Changing an antibody against the Ben and cat operon transcriptional regulator

The starting design was an antibody Fv, with heavy (HC) and light (LC) variable domains, whose loops sat against the Ben and cat operon transcriptional regulator from Gammaproteobacteria. All structures and binding effects described here were computed, and none was measured.

Target sequence: MDIRTLRYFVEVVRQQSFTRAAEKLFVTQPTISKMLKNLEDELNCTLLIRDGRRLLLTDTGRVVFRARAGDFGRIPPAGIRA

Starting design: VH: QVQLQESGPGLVKPSETLSLTCTVSGFSVSSYDYSWIRQPPGKGLEWIGYISRDGITEFHSPLKSRVTISVDTSKNQFSLKLSSVTAADTAVYYCAKDKLQLPPGVYGLQEYDYWGQGTLVTVSS VL: DIQMTQSPSSLSASVGDRVTITCRASENIGYNVAWYQQKQGKAPKLLLYAVDDLEDGVPSRFSGSGSGTDYTLTISSLQPEDFATYFCQHSDFFRSTFGQGTKLEIK

Backbone model:
């Protein structure tokens, strides 16, 4: 399991948004989407559901987030990075 | 007709357990997620915690060690227990329903479209 | 935990005024912001959710905006029934946090 894939998932959950997570991580939204799909394929489960503008979190997504969120620090607002 | 109503003792002694029940009418308690929110007299709203339709709970961190939230589907109710109360726990207590009806094992955000009328609980000797 | 700080804490205004209430989050948050109106002695009422989505039955003079850390509630032309306390709320998949409230009083 790639640690970058877990970081991307954690940031999507924190931001409630693929687009905002991509901005914070300085990657493209397609990159995060692909990495999340890879993570879900590796775990053979769904972690997040898109429902229009809303993001929904599955039971498995909650477990993965709680297990792994502590491995990654919060990222400051975009445009403030030194 | 959708309705939530809080019930329980209005006076609780210090160090005892505050116990409240929210009775749900117009739909099954199993259909939505719920929160307890309190408001000390003259002050703002404080989220206490929630219970999902699947029985998963989350609590406000400072209260977590003292709070229990549970569901009784046979009575169409959910409940709050807050142990070891002090005068700081004096407040109006509200139960509230999340807006979204979601399938089991799926979670959204907390947006409260229905609230009970609130019940004042005073912690006093 | 995320903190939501409202300003001003109280505001005096006249009927017909345009009113803006600001809520600032302690860190970047997403679209998970709601606004509630609470009249004296009553339970809160949902006005707006997802920053700018109007709850059914809420007058169109209420609007919301914001992103990042700064979020606003605007009442375009204040009516007599709008004198109340207003709360912002942030939630994520786990927790919910309210601002401390803004009391809107008649001038």
């Amino acid at each position: 399991m790639d640690i970058r894939t877990l970081r991307y998932f954690v940031e999507v959950v924190r931001q409630q948004s693929f687009t905002r997570a991509a901005e914070k991580l300085f990657v493209t939204q397609p990159t995060i989407s692909k990495m999340l799909k890879n993570l879900e394929d590796e775990l053979n489960c769904t972690l997040l559901i898109r429902d229009g503008r809303r993001l929904l979190l599955t039971d498995t997504g909650r477990v993965v987030f709680r297990a792994r969120a502590g491995d990654f620090g919060r990222i400051p607002p975009a445009g403030i990075r030194a | 007709q959708v309705q939530l109503q809080e019930s329980g003792p209005g006076l609780v002694k210090p160090s005892e357990t505050l116990s409240l029940t929210c009775t749900v009418s117009g739909f099954s308690v199993s259909s939505y997620d719920y929160s307890w929110i309190r408001q000390p007299p003259g002050k703002g709203l404080e989220w206490i915690g929630y219970i999902s339709r699947d029985g998963i709970t989350e609590f406000h961190s400072p209260l977590k060690s003292r709070v229990t939230i549970s569901v009784d589907t046979s009575k169409n109710q959910f409940s709050l227990k807050l142990s070891s109360v002090t005068a700081a726990d004096t407040a109006v207590y509200y139960c509230a329903k999340d807006k979204l009806q979601l399938p089991p094992g799926v979670y959204g955000l907390q947006e409260y479209d229905y609230w009970g009328q609130g019940t004042l609980v005073t912690v006093s000797s | 935990d995320i903190q939501m700080t409202q300003s001003p804490s109280s505001l005096s205004a006249s009927v017909g005024d345009r009113v803006t209430i600001t809520c600032r989050a302690s860190e970047n948050i997403g679209y998970n912001v709601a606004w509630y109106q609470q009249k004296q002695g009553k339970a809160p009422k949902l006005l707006l959710y997802a920053v700018d989505d109007l709850e059914d039955g809420v007058p169109s003079r209420f609007s919301g905006s914001g992103s990042g850390t700064d979020y606003t509630l605007t009442i375009s032309s204040l009516q007599p029934e709008d004198f109340a306390t207003y709360f912002c709320q942030h939630s994520d998949f786990f927790r919910s946090t309210f601002g401390q409230g803004t009391k809107l009083e008649i001038k």

Numbering runs sequentially along each chain. Binder residues are labelled HC or LC, and unlabelled residues belong to the target.

LC Phe93 lay against target Val13, Gln16, Leu55, Leu56 and Leu57, with LC Phe94 beside it. HC Gly105 and HC Tyr107 paired with the target's backbone, while acidic side chains on both chains met target arginines. Each candidate was made from the incumbent, the best design so far, and compared with it. Changes were carried forward only when a candidate became the incumbent.

The first candidate put asparagine in place of HC Tyr50, glycine in place of LC Ala50 and arginine in place of LC Phe94. The tyrosine had hydrogen-bonded to target Arg62, the alanine had grazed Arg53, and the phenylalanine had rested on Arg62 and Phe65. The set was a predicted loss for binding. No reliable pose emerged, but the added positive charge may have been unwelcome beside Arg62.

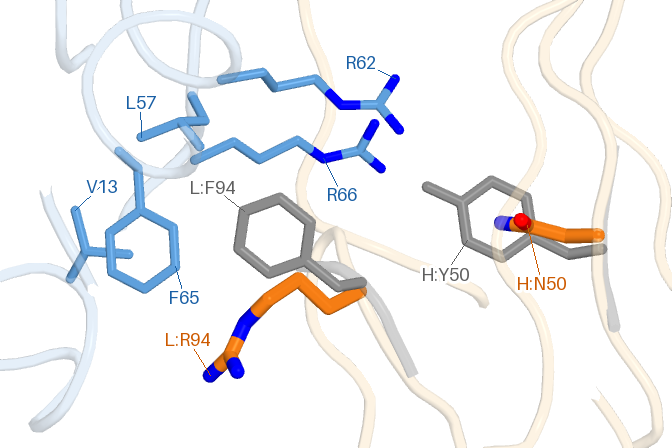
Arginine in place of LC Phe94 and asparagine in place of HC Tyr50, with old side chains gray, new ones orange, and target residues including Arg62 and Phe65 blue. Each close-up shows one of several predicted models, with close polar atoms joined by dashes; the text counts only contacts that most of the models share.

The second put serine in place of LC Asn32, which had hydrogen-bonded to target Gln16, and leucine in place of LC Phe93, which had covered the leucine-rich patch. With these applied, binding was predicted to go down. The pose was uncertain, though smaller side chains plausibly reached less of both sites.

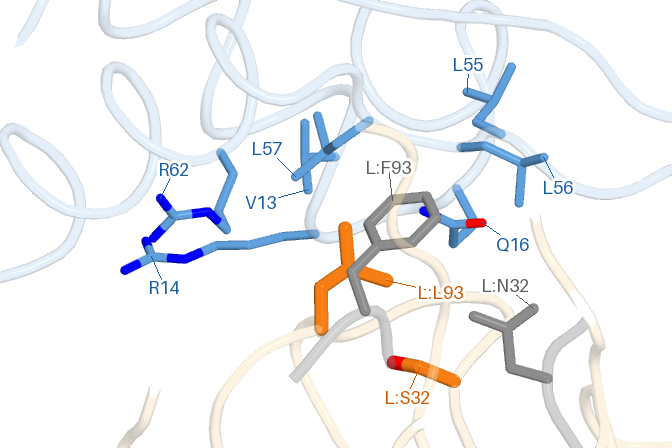
Leucine in place of LC Phe93 and serine in place of LC Asn32, with target Val13, Gln16 and Leu55 to Leu57.

The third put lysine in place of LC Glu27, glutamate in place of LC Asp52 and serine in place of LC Asp53. LC Glu27 had formed a salt bridge with target Arg74, and both aspartates with Arg53. Modelled binding worsened. LC Glu52 kept its bridge, but the lysine and serine found no steady partner, so lost charge pairing was a likely cause.

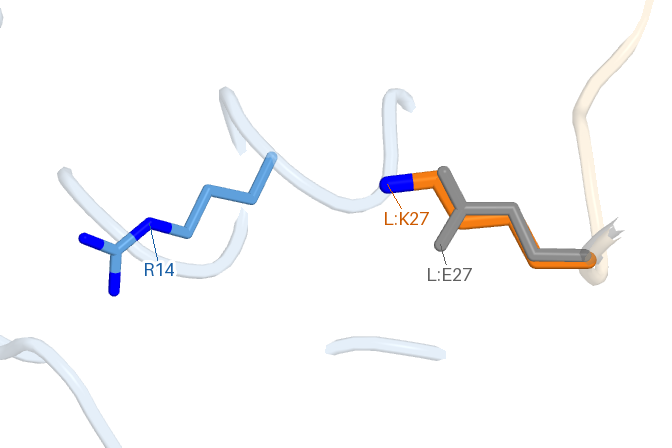
Lysine in place of LC Glu27, with target Arg14 and the old binder laid onto the new pose.

The fourth put isoleucine in place of HC Gly105, a backbone partner of target Asp59, and tyrosine in place of LC Asp53, which had bridged to Arg53. The computed binding call was a loss. No dependable pose was found. A branched residue may have strained the backbone pairing, and tyrosine could not supply the negative charge.

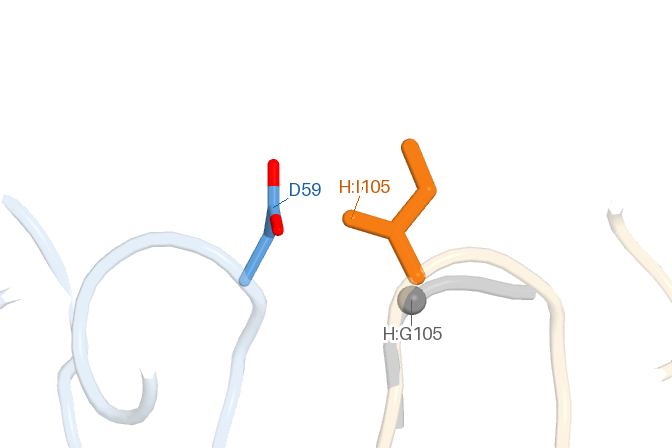
Isoleucine in place of HC Gly105, with target Asp59.

The fifth put arginine in place of HC Val106, which had rested on target Ile49 and Leu56, and valine in place of HC Gly108, which had brushed Leu56. The pair was a loss for predicted binding. The arginine kept only Ile49, the new valine took up Leu56, and the binder shifted. LC Phe93 came away from Gln16 and Leu55, suggesting that extra bulk in the heavy loop disturbed packing elsewhere.

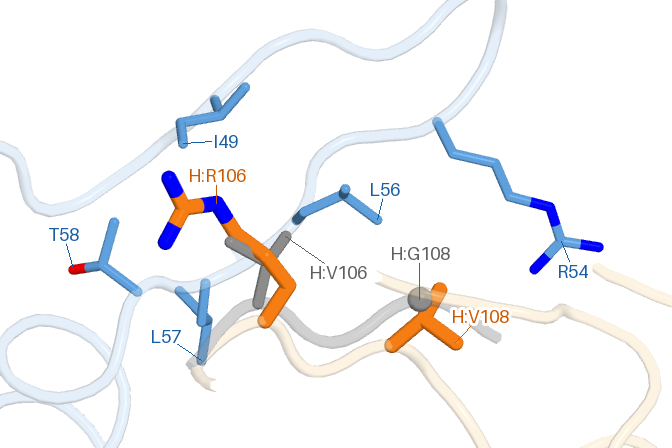
Arginine in place of HC Val106 and valine in place of HC Gly108, with target Ile49 and Leu56.

The sixth put arginine in place of LC Tyr49, serine in place of LC Asp52 and glutamine in place of LC Phe94. The framework tyrosine had skimmed target Arg54, the aspartate had paired with Arg53, and the phenylalanine had lain on Arg62 and Phe65. Once these were applied, binding was expected to fall. Without a trustworthy pose, the missing ring and salt bridge were only suspects.

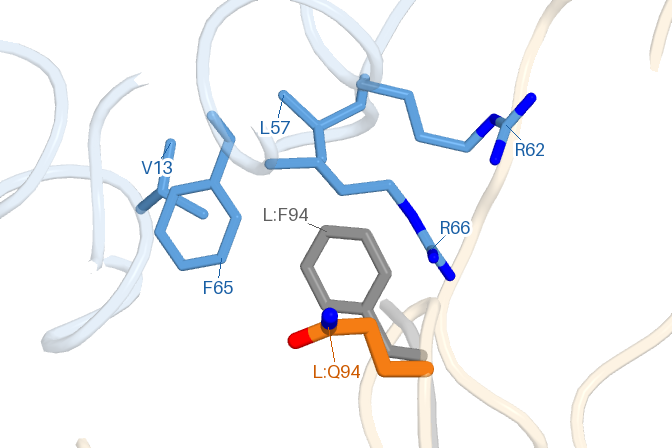
Glutamine in place of LC Phe94, with target Arg62, Phe65 and Arg66.

The seventh put tyrosine in place of LC Phe93 and lysine in place of LC Phe94, the neighbours covering the target's leucine patch and Phe65. Predicted binding worsened greatly. The binder could not be placed with confidence, but a hydroxyl and a charge probably suited this largely nonpolar surface poorly.

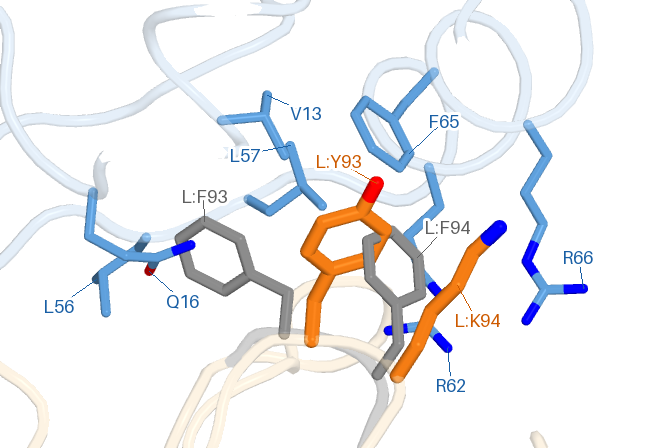
Tyrosine in place of LC Phe93 and lysine in place of LC Phe94, laid onto the earlier pose with target Val13, Leu57 and Phe65.

The eighth put glutamine in place of LC Asp92, which had just reached target Gln16, and glutamate in place of LC Phe94, the ring on Arg62 and Phe65. The computed call was a large loss, with no settled pose. Charged and neutral polar replacements for LC Phe94 had now all appeared in losing candidates. That suggested a need for nonpolar bulk, although none was tested alone.

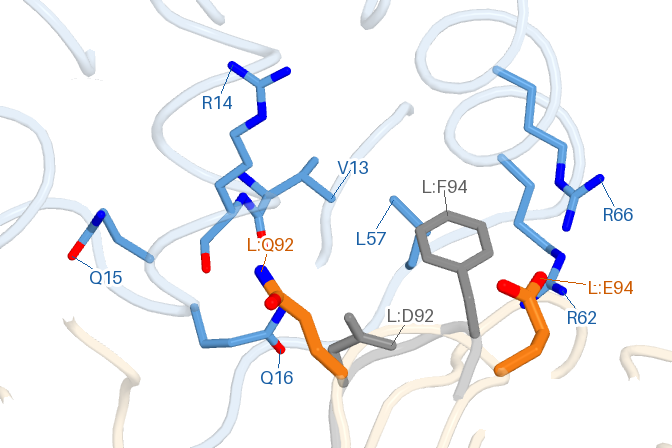
Glutamate in place of LC Phe94 and glutamine in place of LC Asp92, laid onto the earlier pose with target Gln16, Arg62 and Arg66.

The ninth put proline in place of HC Leu109, which had grazed target Gln16, and histidine in place of LC Asn32, which had hydrogen-bonded to it. The pair was a large predicted gain for binding, and this candidate became the incumbent. The proline settled against Arg54. The histidine kept the Gln16 contacts and added a backbone hydrogen bond, and LC Tyr31 and LC Ser91 also gained bonds to Gln16. A better hold on that glutamine and a stiffer heavy loop may both have contributed.

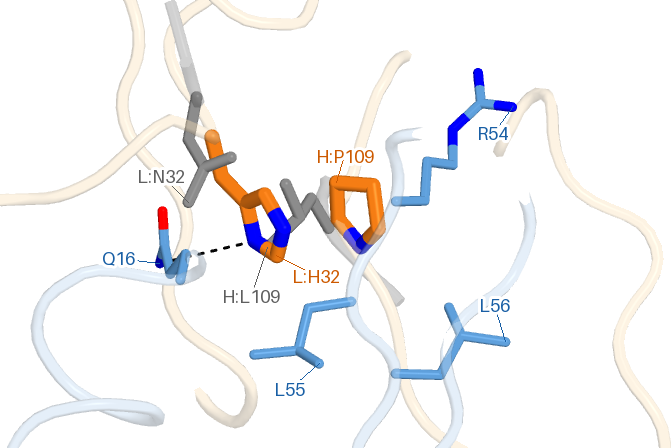
Histidine in place of LC Asn32 and proline in place of HC Leu109, with target Gln16 and Arg54.

The tenth put serine in place of HC Leu100, isoleucine in place of HC Tyr107 and proline in place of LC Ser91. The leucine had leaned on target Arg54, the tyrosine had contacted Leu57, Asp59 and Arg62, and LC Ser91 had made a backbone bond with Gln16. With these applied, binding was predicted to go up, and all three entered the incumbent. HC Ser100 hydrogen-bonded to Arg54, the proline preserved the Gln16 bond, and the isoleucine kept the backbone pairing with Leu57 while also packing against it. These matches apparently outweighed lost contacts, including that of HC Pro109 with Arg54.

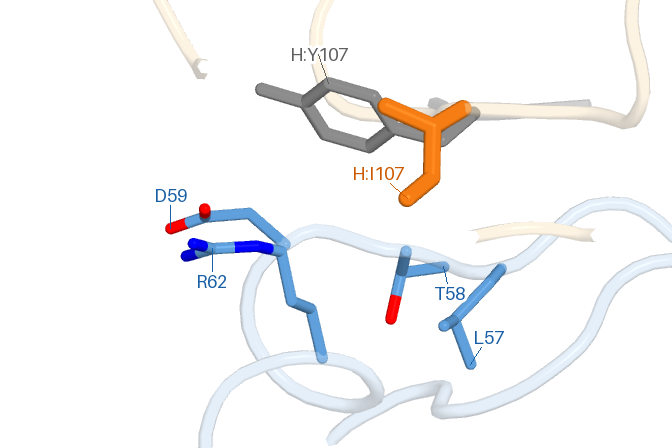
Isoleucine in place of HC Tyr107, with target Leu57, Asp59 and Arg62.

The eleventh put threonine in place of HC Gly105, alanine in place of HC Pro109 and valine in place of LC Phe93. The glycine had paired with target Asp59, the proline had lightly touched Gln16, Arg54 and Leu55, and the ring had covered the leucine patch. Modelled binding worsened sharply, and no reliable pose remained. Valine was perhaps too small for the patch, and either heavy-chain change could have reshaped the loop.

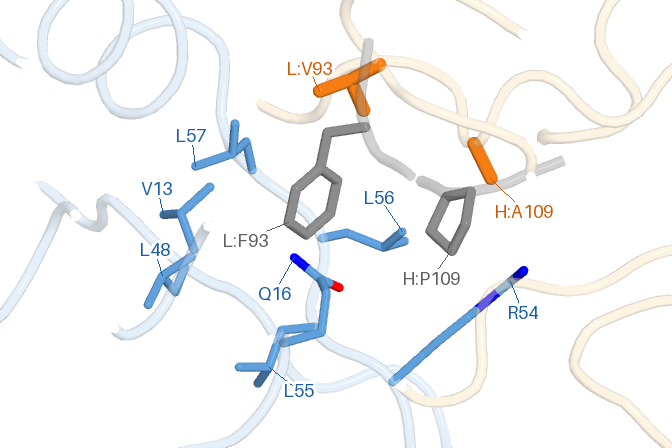
Valine in place of LC Phe93 and alanine in place of HC Pro109, with target Val13, Gln16 and Leu55 to Leu57.

The twelfth put arginine in place of HC Leu102, isoleucine in place of HC Val106 and isoleucine in place of LC Tyr31. Both heavy residues had rested on target Leu56, the valine also on Thr58, while the tyrosine had lain on Arg53 and bonded to its backbone. The predicted binding call was a large loss. The heavy positions kept their partners, but LC Ile31 moved to Arg14, Gln15 and Gln16. The pose shifted, and HC Ser100 lost its Arg54 bond and HC Ile107 its Leu57 packing, which probably contributed.

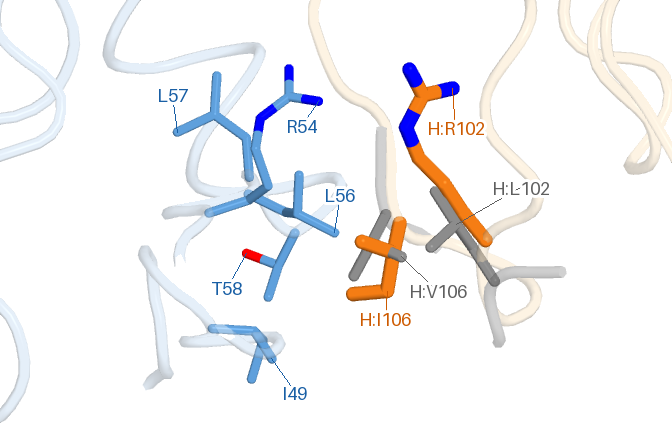
Isoleucine in place of HC Val106 and arginine in place of HC Leu102, with target Leu56 and Thr58.

The thirteenth put alanine in place of HC Ser100, valine in place of LC Ile29 and glutamate in place of LC Gly30. The serine had bonded to target Arg54, and the other two had brushed Arg20. Together they were a computed loss for binding. The glutamate gained Ser17 and Arg20, but the alanine and valine held nothing steadily, and HC Glu58 lost its bridge to Arg62. The lost polar contacts likely cost more than the new ones supplied.

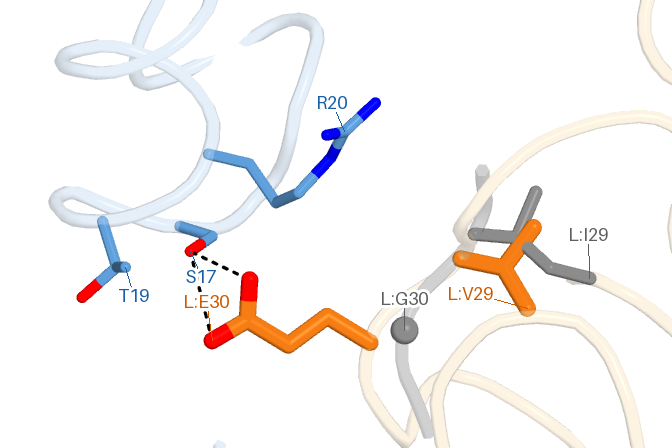
Glutamate in place of LC Gly30 and valine in place of LC Ile29, with target Ser17, Thr19 and Arg20.

The fourteenth put serine in place of HC Asp54, arginine in place of HC Lys99 and phenylalanine in place of LC Tyr31. Only the tyrosine had held a steady contact, with target Arg53. With these applied, binding was expected to rise, and the candidate became the incumbent. The phenylalanine lay against both Arg53 and Arg54, the serine grazed Asp59, and HC Arg99 had no lasting partner. Broader ring packing may have helped, as may removing a negative charge near Asp59.

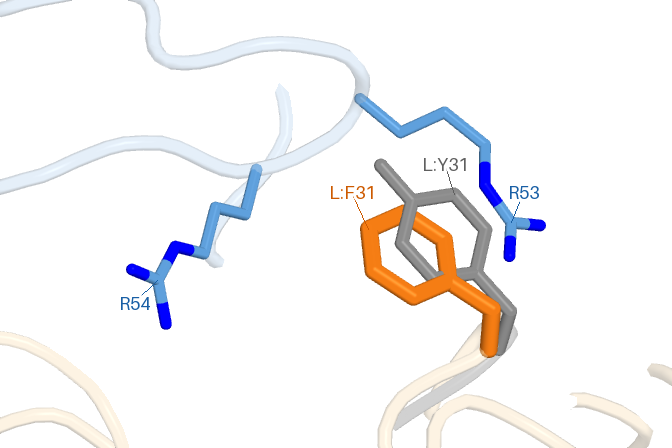
Phenylalanine in place of LC Tyr31, with target Arg53 and Arg54.

The fifteenth put tryptophan in place of LC Ile29, aspartate in place of LC Phe31 and glutamine in place of LC His32. The isoleucine had skimmed target Arg20, the phenylalanine had covered Arg53 and Arg54, and the histidine had pressed on Gln16. Computed binding worsened greatly. The tryptophan reached Arg14 and Gln16, but the other two made only glancing contact, suggesting that one new ring could not make up for the two removed.

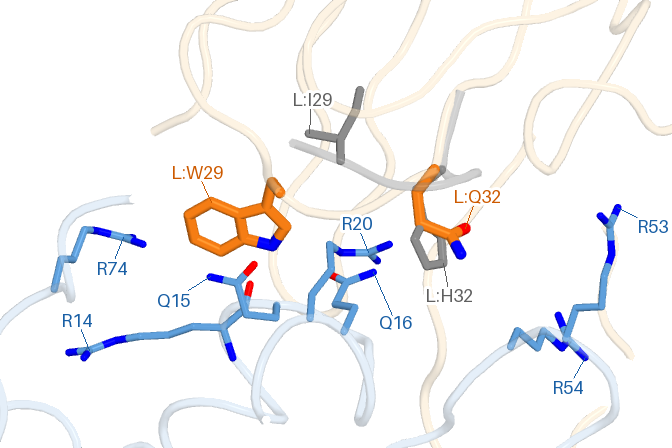
Tryptophan in place of LC Ile29 and glutamine in place of LC His32, with target Arg14, Gln16 and Arg20.

The sixteenth put aspartate in place of HC Glu58, leucine in place of HC Pro109 and arginine in place of LC His90. The glutamate had bridged to target Arg62 and Arg66, and the other two had made faint contacts, including with Gln16. The modelled binding call was a large loss. The aspartate kept both bridges and the leucine met Gln16. LC Arg90 bonded to Gln16 but sat near Arg20, and LC Phe31 left Arg53 and Arg54. Charge repulsion and lost ring packing were plausible causes.

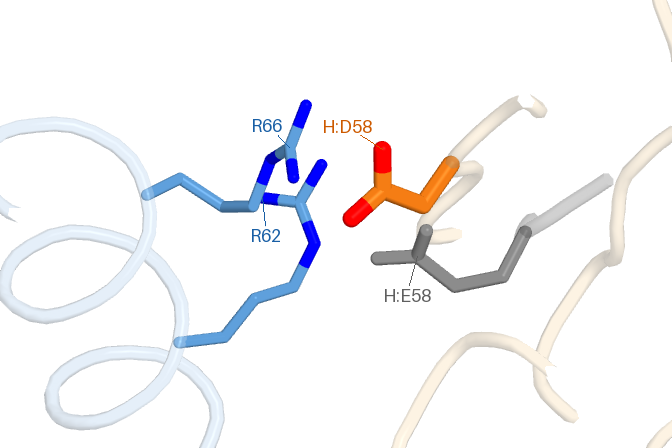
Aspartate in place of HC Glu58, with target Arg62 and Arg66.

The best design overall was the fourteenth candidate, predicted to bind far better than the start, with a confidently modelled interface. It carried HC Ser54, HC Arg99, HC Ser100, HC Ile107, HC Pro109, LC Phe31, LC His32 and LC Pro91.

Final design: VH: QVQLQESGPGLVKPSETLSLTCTVSGFSVSSYDYSWIRQPPGKGLEWIGYISRSGITEFHSPLKSRVTISVDTSKNQFSLKLSSVTAADTAVYYCAKDRSQLPPGVIGPQEYDYWGQGTLVTVSS VL: DIQMTQSPSSLSASVGDRVTITCRASENIGFHVAWYQQKQGKAPKLLLYAVDDLEDGVPSRFSGSGSGTDYTLTISSLQPEDFATYFCQHPDFFRSTFGQGTKLEIK

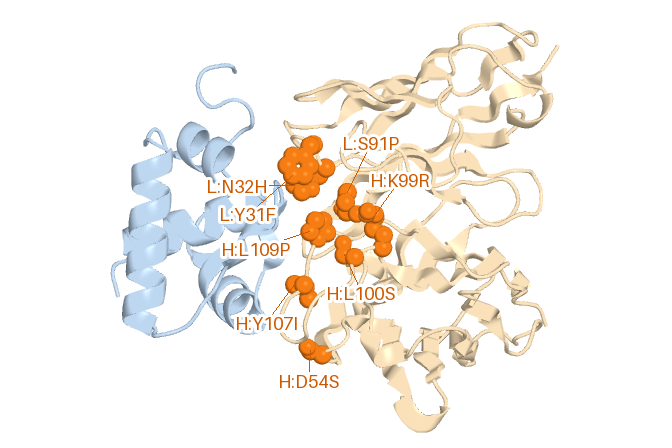
The whole final complex, with the target pale blue, the binder pale orange and side chains that differ from the start as orange spheres.

Because changes always came in groups, preferences at single positions remained inferences. The predictions favored LC Phe93 and LC Phe94 on the nonpolar surface formed by target Val13, Leu55 to Leu57 and Phe65. Alongside, they favored backbone pairing through HC Gly105 and HC Ile107, aliphatic side chains at HC 102 and HC 106 against Leu56, and proline at HC 109. Target Gln16 was best served by LC His32 and LC Pro91, and the Arg53 and Arg54 pair by an aromatic ring at LC 31 and a small hydrogen-bonding residue at HC 100. Acids at HC 58, LC 27 and LC 53 matched the surrounding positive charges. The predictions went against candidates that shrank either central phenylalanine or made it polar, crowded the heavy loop's glycines, removed salt-bridging acids, or brought positive charge close to the target's arginines.